# Changing a nanobody against a DNA repair methyltransferase

The surface this nanobody covers is a helix and its neighbouring loops, a mix of greasy, polar and charged side chains. It belongs to the methylated-DNA-(protein)-cysteine S-methyltransferase of Candidatus Koribacter versatilis.

Target sequence: MRYATHVPKTDKNLFKEFLAQIRRIPRGKVATYGDVAYAAGYPGYARQVAWALHGGGGSVPWQRVVGSEGKILLTGEHGFEQRMRLQGEGVSFIGLRVDMKTHHFSFFGKKKPAKKKSAAKKR

Starting nanobody: QVQLQESGGGLVQPGGSLRLSCAASGSSLSIYNVGWYRQAPGKQRELVAAIYTDGAADYADSVKGRFTISRDNAKNTVYLQMNSLKPEDTAVYYCTARTPDSRLSYWGQGTQVTVSS

Predicted complex (target, then binder):
Amino acid sequence: MRYATHVPKTDKNLFKEFLAQIRRIPRGKVATYGDVAYAAGYPGYARQVAWALHGGGGSVPWQRVVGSEGKILLTGEHGFEQRMRLQGEGVSFIGLRVDMKTHHFSFFGKKKPAKKKSAAKKR
Amino acid sequence: QVQLQESGGGLVQPGGSLRLSCAASGSSLSIYNVGWYRQAPGKQRELVAAIYTDGAADYADSVKGRFTISRDNAKNTVYLQMNSLKPEDTAVYYCTARTPDSRLSYWGQGTQVTVSS
Repeated sequence: MRYATHVPKTDKNLFKEFLAQIRRIPRGKVATYGDVAYAAGYPGYARQVAWALHGGGGSVPWQRVVGSEGKILLTGEHGFEQRMRLQGEGVSFIGLRVDMKTHHFSFFGKKKPAKKKSAAKKR
Repeated sequence: QVQLQESGGGLVQPGGSLRLSCAASGSSLSIYNVGWYRQAPGKQRELVAAIYTDGAADYADSVKGRFTISRDNAKNTVYLQMNSLKPEDTAVYYCTARTPDSRLSYWGQGTQVTVSS
């Protein structure tokens, strides 16, 4: 995603919420732009997460936010830098994508197993 | 700690090919992510290709399909094969190396590539 030169003033509270969620991603883990938006209560706002990172991303672990399926969306030097920072945190890659099976952070944690009646589905 | 020396630049006609070399001394390149950058007069430096410690390679859109980066750890050298060269590829090309856990980058002195009829 290319750098935007303007951030609308009406988005300030929204961007603060996105940056707050990004701060929760631990070293060695990643989340998608969509994950961050959903965790902040704004599903479908992945683009606005990217704008928030542009405007205030220097104060948060921006490198830990990746595209769908672990894709590095930043291009050129910024994408190179993101990958290097993630590698320095111990994040592994499969080709050019983060190994999401190992490194994906869940904002909501694990749910307790549901105790259901034994109507097992055979497949 | 690592010293980098580029070579292989020169004058070439449009459509021609060149192979750049980035030879390292003082440390093994196997622990480095290596990038090729270029800078044309009056323009900002741009990353054109990178090869990572695991062998994965990435390219700028402007060079995809024409340039190939590769690593030969036995020779402690990274290569940039440049095919189908265009006048727009004219620049000084720099090799850079950086370990994943450091923000310190090492740079070569650059090699000139000129694509002109």

All structures and binding effects here are computed predictions, not laboratory measurements. Numbering runs sequentially along each chain, without an antibody scheme. Every change is in the nanobody, and each variant is built on and compared with the current lead, initially the starting design.

1. I'm tempted to drop Y52R with A56D from the panel. Would that mean missing a better binder? Result: No, predicted binding declines sharply. In CDR2, Y52 lies against target F80, R83 and L96, and A56 against target G95. The variant has no reliable pose. Arginine might be repelled by target R83, but the two changes cannot be separated.

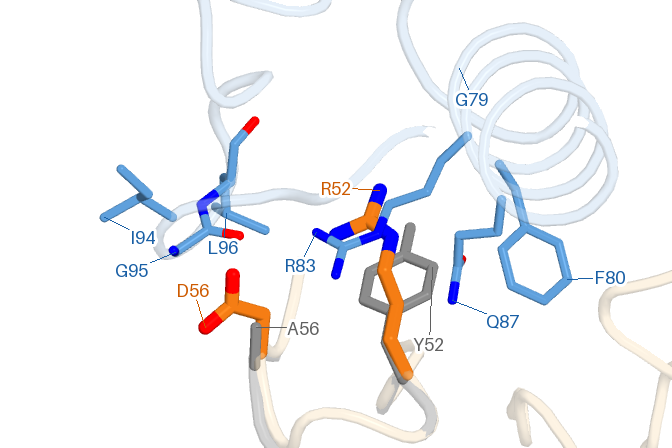
Y52R and A56D overlaid on the earlier pose near target F80, R83 and G95, with old side chains gray, new ones orange and target residues blue. Dashes in these pictures mark polar contacts in a single prediction; the discussion ignores those that don't recur across predictions.

2. If I introduce Y52S, does binding go down? Result: Yes, it is predicted to drop steeply. This change alone leaves the model unable to place the nanobody with confidence. Serine keeps a hydroxyl but lacks the ring, which probably supplies the broad contact with target F80, R83 and L96.

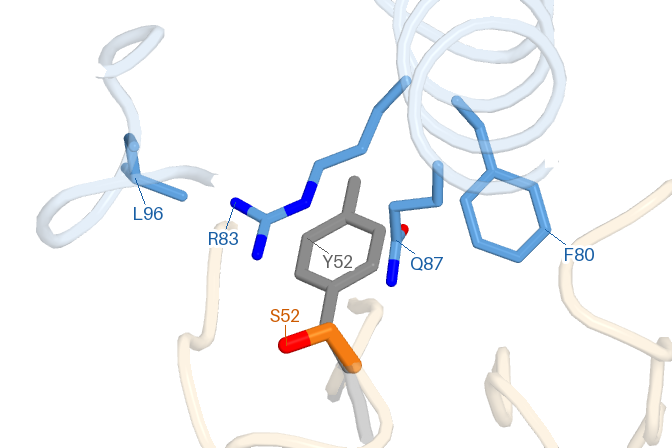
Y52S overlaid on the earlier pose, with target F80, R83 and L96.

3. Is D101G likely to strengthen binding? Result: Yes, the model favors it, and it becomes the current lead. D101 in CDR3 only grazes target G88, whereas G101 forms a backbone-to-backbone hydrogen bond with target M84. Shedding the charged side chain may let the loop settle more comfortably against the helix.

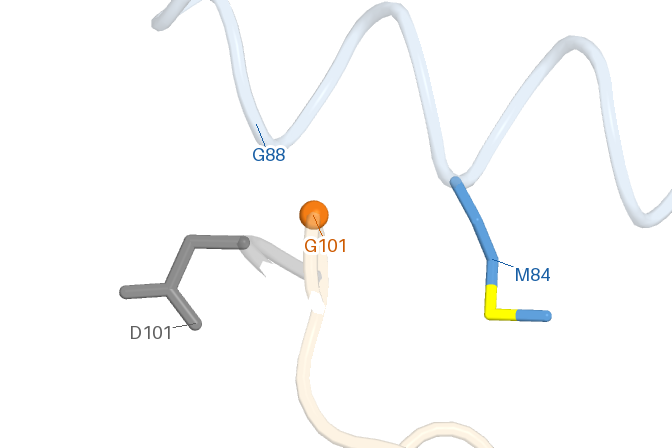
D101G beside target M84 and G88.

4. Can you tell me whether N33Y, Y52H and D58N together improve or worsen binding? Result: They worsen it greatly in the prediction. In the lead, N33 in CDR1 touches target F80 and M84 and hydrogen-bonds to target Q87, while D58 in CDR2 rests on target L96. No dependable pose remains. Replacing Y52 could be enough, but no single change can be blamed.

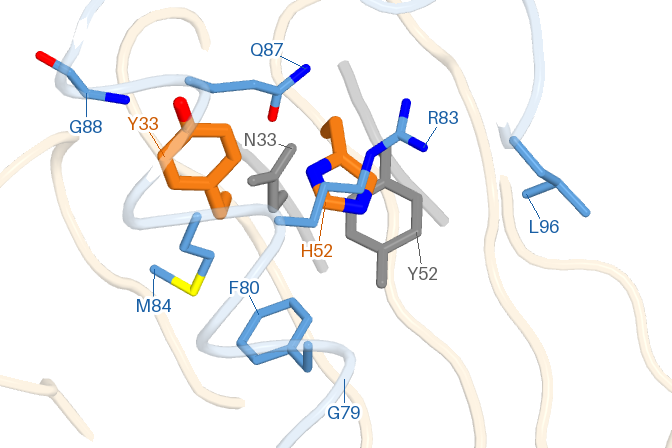
Y52H and N33Y among target F80, R83, M84 and Q87.

5. Would N33L with Y52D be a step backward? Result: Yes, modelled binding is far worse, with no convincing pose. Leucine's side chain cannot reproduce the hydrogen bond from N33 to target Q87. Aspartate could in principle pair with target R83, but it puts a charge where the ring covered greasy target F80 and L96.

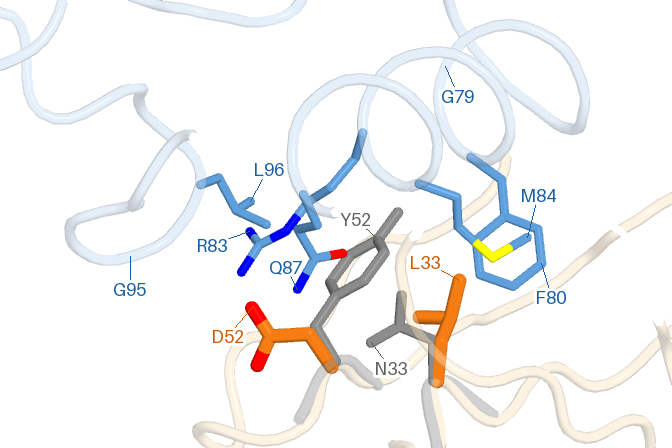
N33L and Y52D overlaid on the earlier pose, with target F80, R83, Q87 and L96.

6. With I31T and D58N, is binding tightened or loosened? Result: Loosened, by the look of the prediction. Position 31 in CDR1 makes no lasting target contact with either side chain. D58 rests on target L96, but N58 only brushes it. That thinner contact may explain the decline, though an indirect effect of I31T is possible.

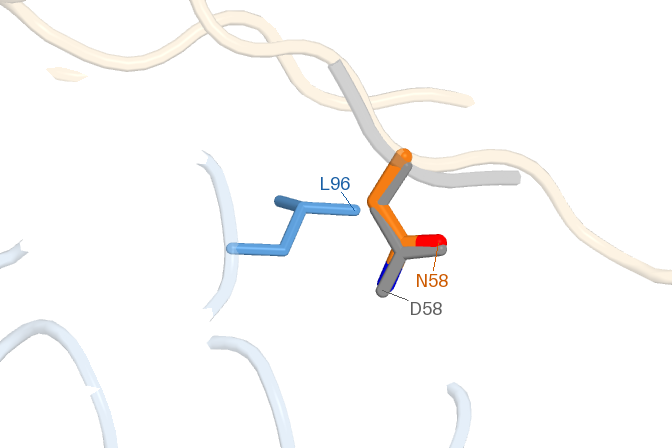
D58N beside target L96.

7. Would dropping Y52M with P100Y mean missing a better binder? Result: No, computed binding falls a long way, and the pose becomes uncertain. Methionine is greasy but lacks the flat ring that meets target F80, R83 and L96. Tyrosine adds bulk in CDR3, where P100 sits against target Q87. Either could be responsible.

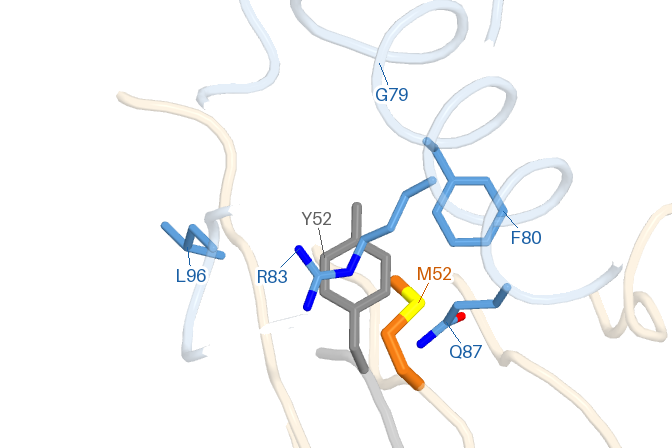
Y52M near target F80, R83 and L96.

8. If I introduce A50P and P100A, does binding go down? Result: No, it is predicted to go up, and this variant becomes the current lead. Position 50 in CDR2 still touches target F80, and position 100 still touches target Q87, while nanobody T53 loses a hydrogen bond to that glutamine. These contacts do not explain the gain. Proline may fit F80 more snugly or stiffen CDR2.

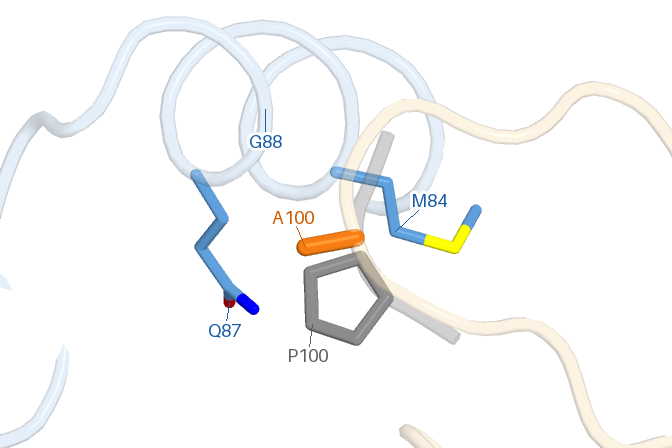
P100A near target M84, Q87 and G88.

9. Are G35V and Y52Q likely to strengthen binding? Result: No, they are expected to weaken it severely, and no trustworthy pose emerges. G35, at the end of CDR1, just reaches target F80, so valine might crowd that spot. Glutamine also removes the aromatic surface facing target F80, R83 and L96.

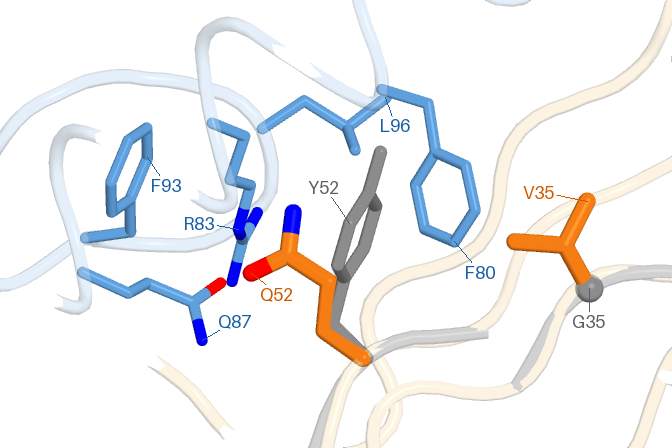
Y52Q and G35V overlaid on the earlier pose, around target F80, R83 and L96.

10. Does A100P improve or worsen binding? Result: Neither; the prediction looks neutral, and the lead keeps alanine. Both residues touch target Q87, and proline restores the hydrogen bond from nanobody T53 to it without a clear benefit. This suggests that A50P supplied the gain in variant 8.

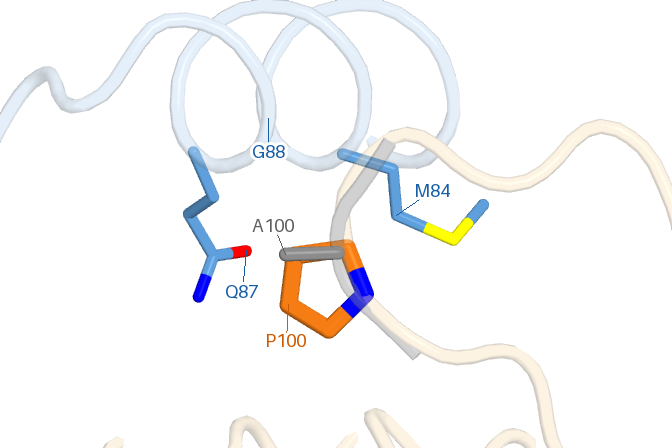
A100P near target M84, Q87 and G88.

11. Would N33L with A57V be a step backward? Result: Yes, a large one in the model. The pose is unreliable even with Y52 intact. Leucine gives up the hydrogen bond from N33 to target Q87, a plausible cause. However, valine also enlarges A57 in CDR2, which skims target L96, so the blame stays uncertain.

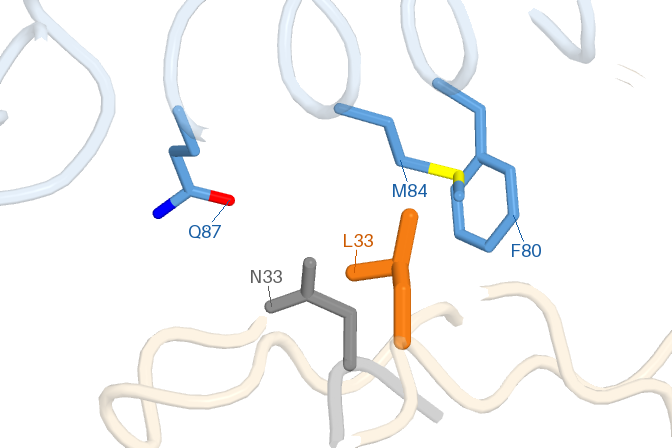
N33L near target F80, M84 and Q87.

12. With Y52H and R98Y, is binding tightened or loosened? Result: Greatly loosened, the prediction says, with no settled pose. R98 in CDR3 forms a salt bridge with target E81 and lies along target M84; tyrosine cannot supply that positive charge. Histidine offers target F80, R83 and L96 a smaller, more polar ring than Y52. Both losses may contribute.

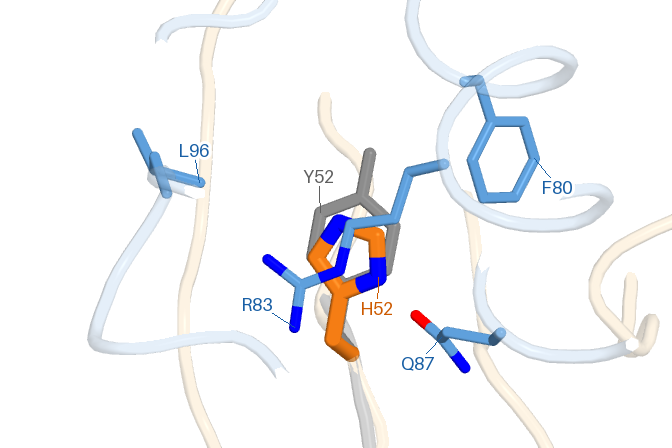
Y52H overlaid on the earlier pose, with target F80, R83 and L96.

13. If I set aside N33E with Y52H and R103K, would I miss a better binder? Result: No, predicted binding is much poorer, and the placement is doubtful. R103 in CDR3 has no stable target contact in the lead, so suspicion falls on the others. Glutamate brings charge next to target F80 and M84, and histidine again replaces the tyrosine ring.

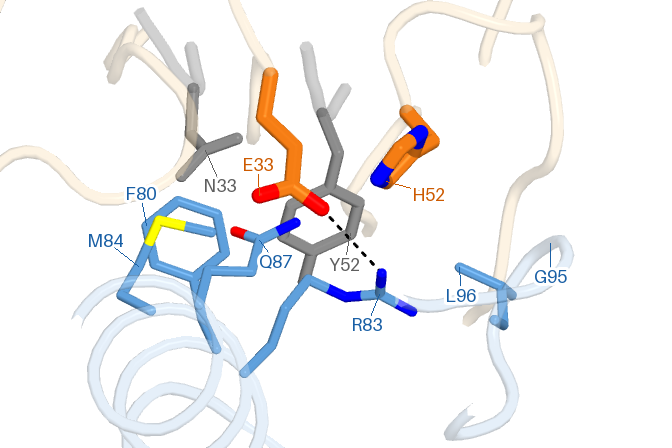
N33E and Y52H among target F80, R83, M84 and Q87.

14. If I introduce T99I, A100P and L104P, does binding go down? Result: No, modelled binding rises, and all three changes enter the current lead. Positions 99 and 104 in CDR3 have no persistent target contact before or after. Position 100 stays against target Q87, and nanobody T53 regains its hydrogen bond there. Since A100P alone was neutral, one or both of the others probably help, perhaps by shaping the loop.

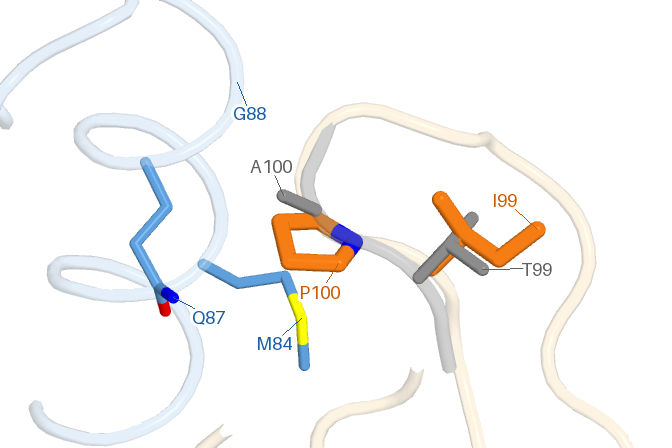
A100P and T99I, with target M84, Q87 and G88.

15. Are P50A and G101D likely to strengthen binding? Result: No, restoring these starting residues is predicted to weaken it greatly. A50 still touches target F80. D101 keeps the backbone hydrogen bond to target M84 and adds contact with target G88. The contacts do not account for the decline, and they show that this bond cannot be the whole case for glycine.

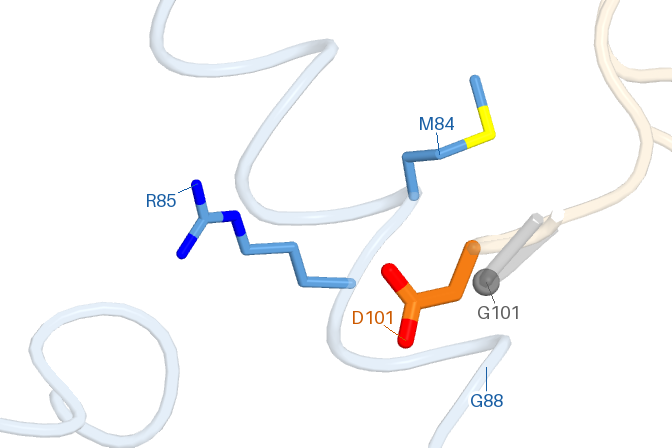
G101D near target M84, R85 and G88.

16. Does Y52I improve or worsen binding? Result: It worsens computed binding badly, leaving no credible pose. Isoleucine is hydrophobic but branched and shorter than tyrosine. Greasiness alone seems insufficient at target F80, R83 and L96, which appear to need the reach and flat face of the ring.

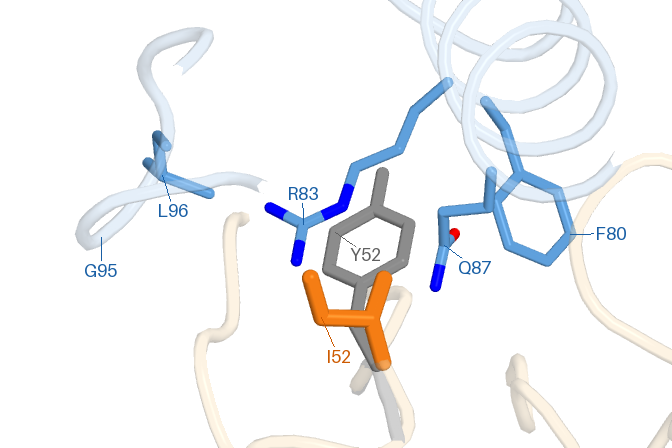
Y52I overlaid on the earlier pose, with target F80, R83 and L96.

17. Would P100I be a step backward? Result: Yes, predicted binding is far worse. Isoleucine still touches target Q87, but nanobody T53 loses its hydrogen bond there. Farther off, framework R45 loses its salt bridge with target E77, and framework L47 loses contact with the same glutamate. The bulkier residue may tilt the whole nanobody, where compact proline and alanine both fit.

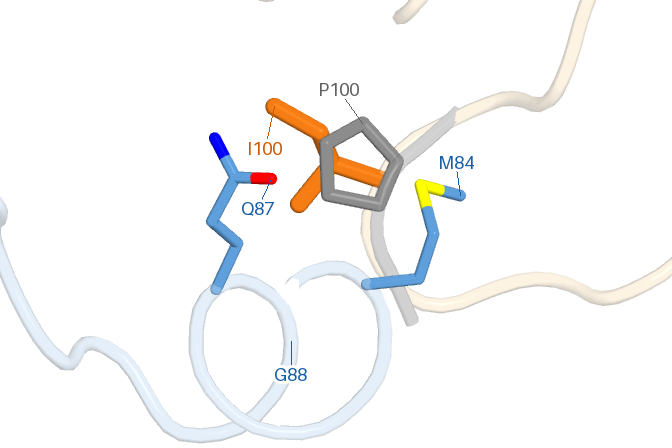
P100I near target M84, Q87 and G88.

The best design overall is variant 14, which carries A50P, T99I, G101 in place of aspartate, and L104P. It is predicted to bind far better than the start, with a confidently modelled interface.

Final nanobody: QVQLQESGGGLVQPGGSLRLSCAASGSSLSIYNVGWYRQAPGKQRELVAPIYTDGAADYADSVKGRFTISRDNAKNTVYLQMNSLKPEDTAVYYCTARIPGSRPSYWGQGTQVTVSS

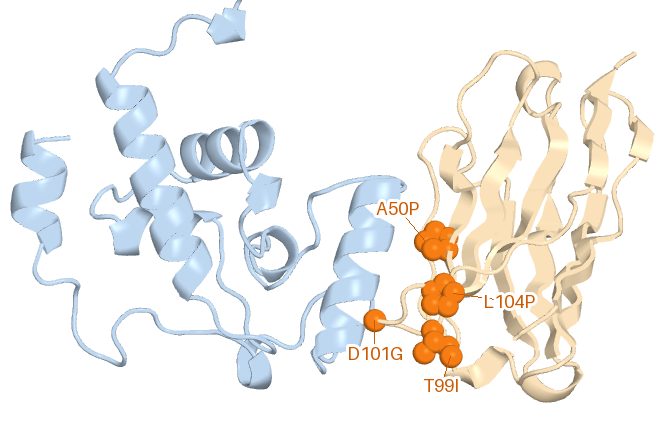
The final complex, with the target pale blue, the nanobody pale orange and side chains that differ from the start as orange spheres.

What does this target want from a binder? The predictions favor covering target F80 and L96 with tyrosine at 52, supported by L47, P50 and D58. Every variant replacing Y52 fares far worse, including both that change nothing else.

Around that centre, the favored design matches the target's charges: R45 with target E77, R98 with target E81, and D54 with target R83. Nanobody N33 and T53 offer hydrogen bonds to target Q87. The evidence for these positions is less direct, since none is changed alone.

In CDR3, the predictions favor proline or alanine at 100, glycine at 101, and I99 with P104 as a tested combination. They argue against bulk at 100, aspartate at 101 and, above all, giving up the tyrosine at 52.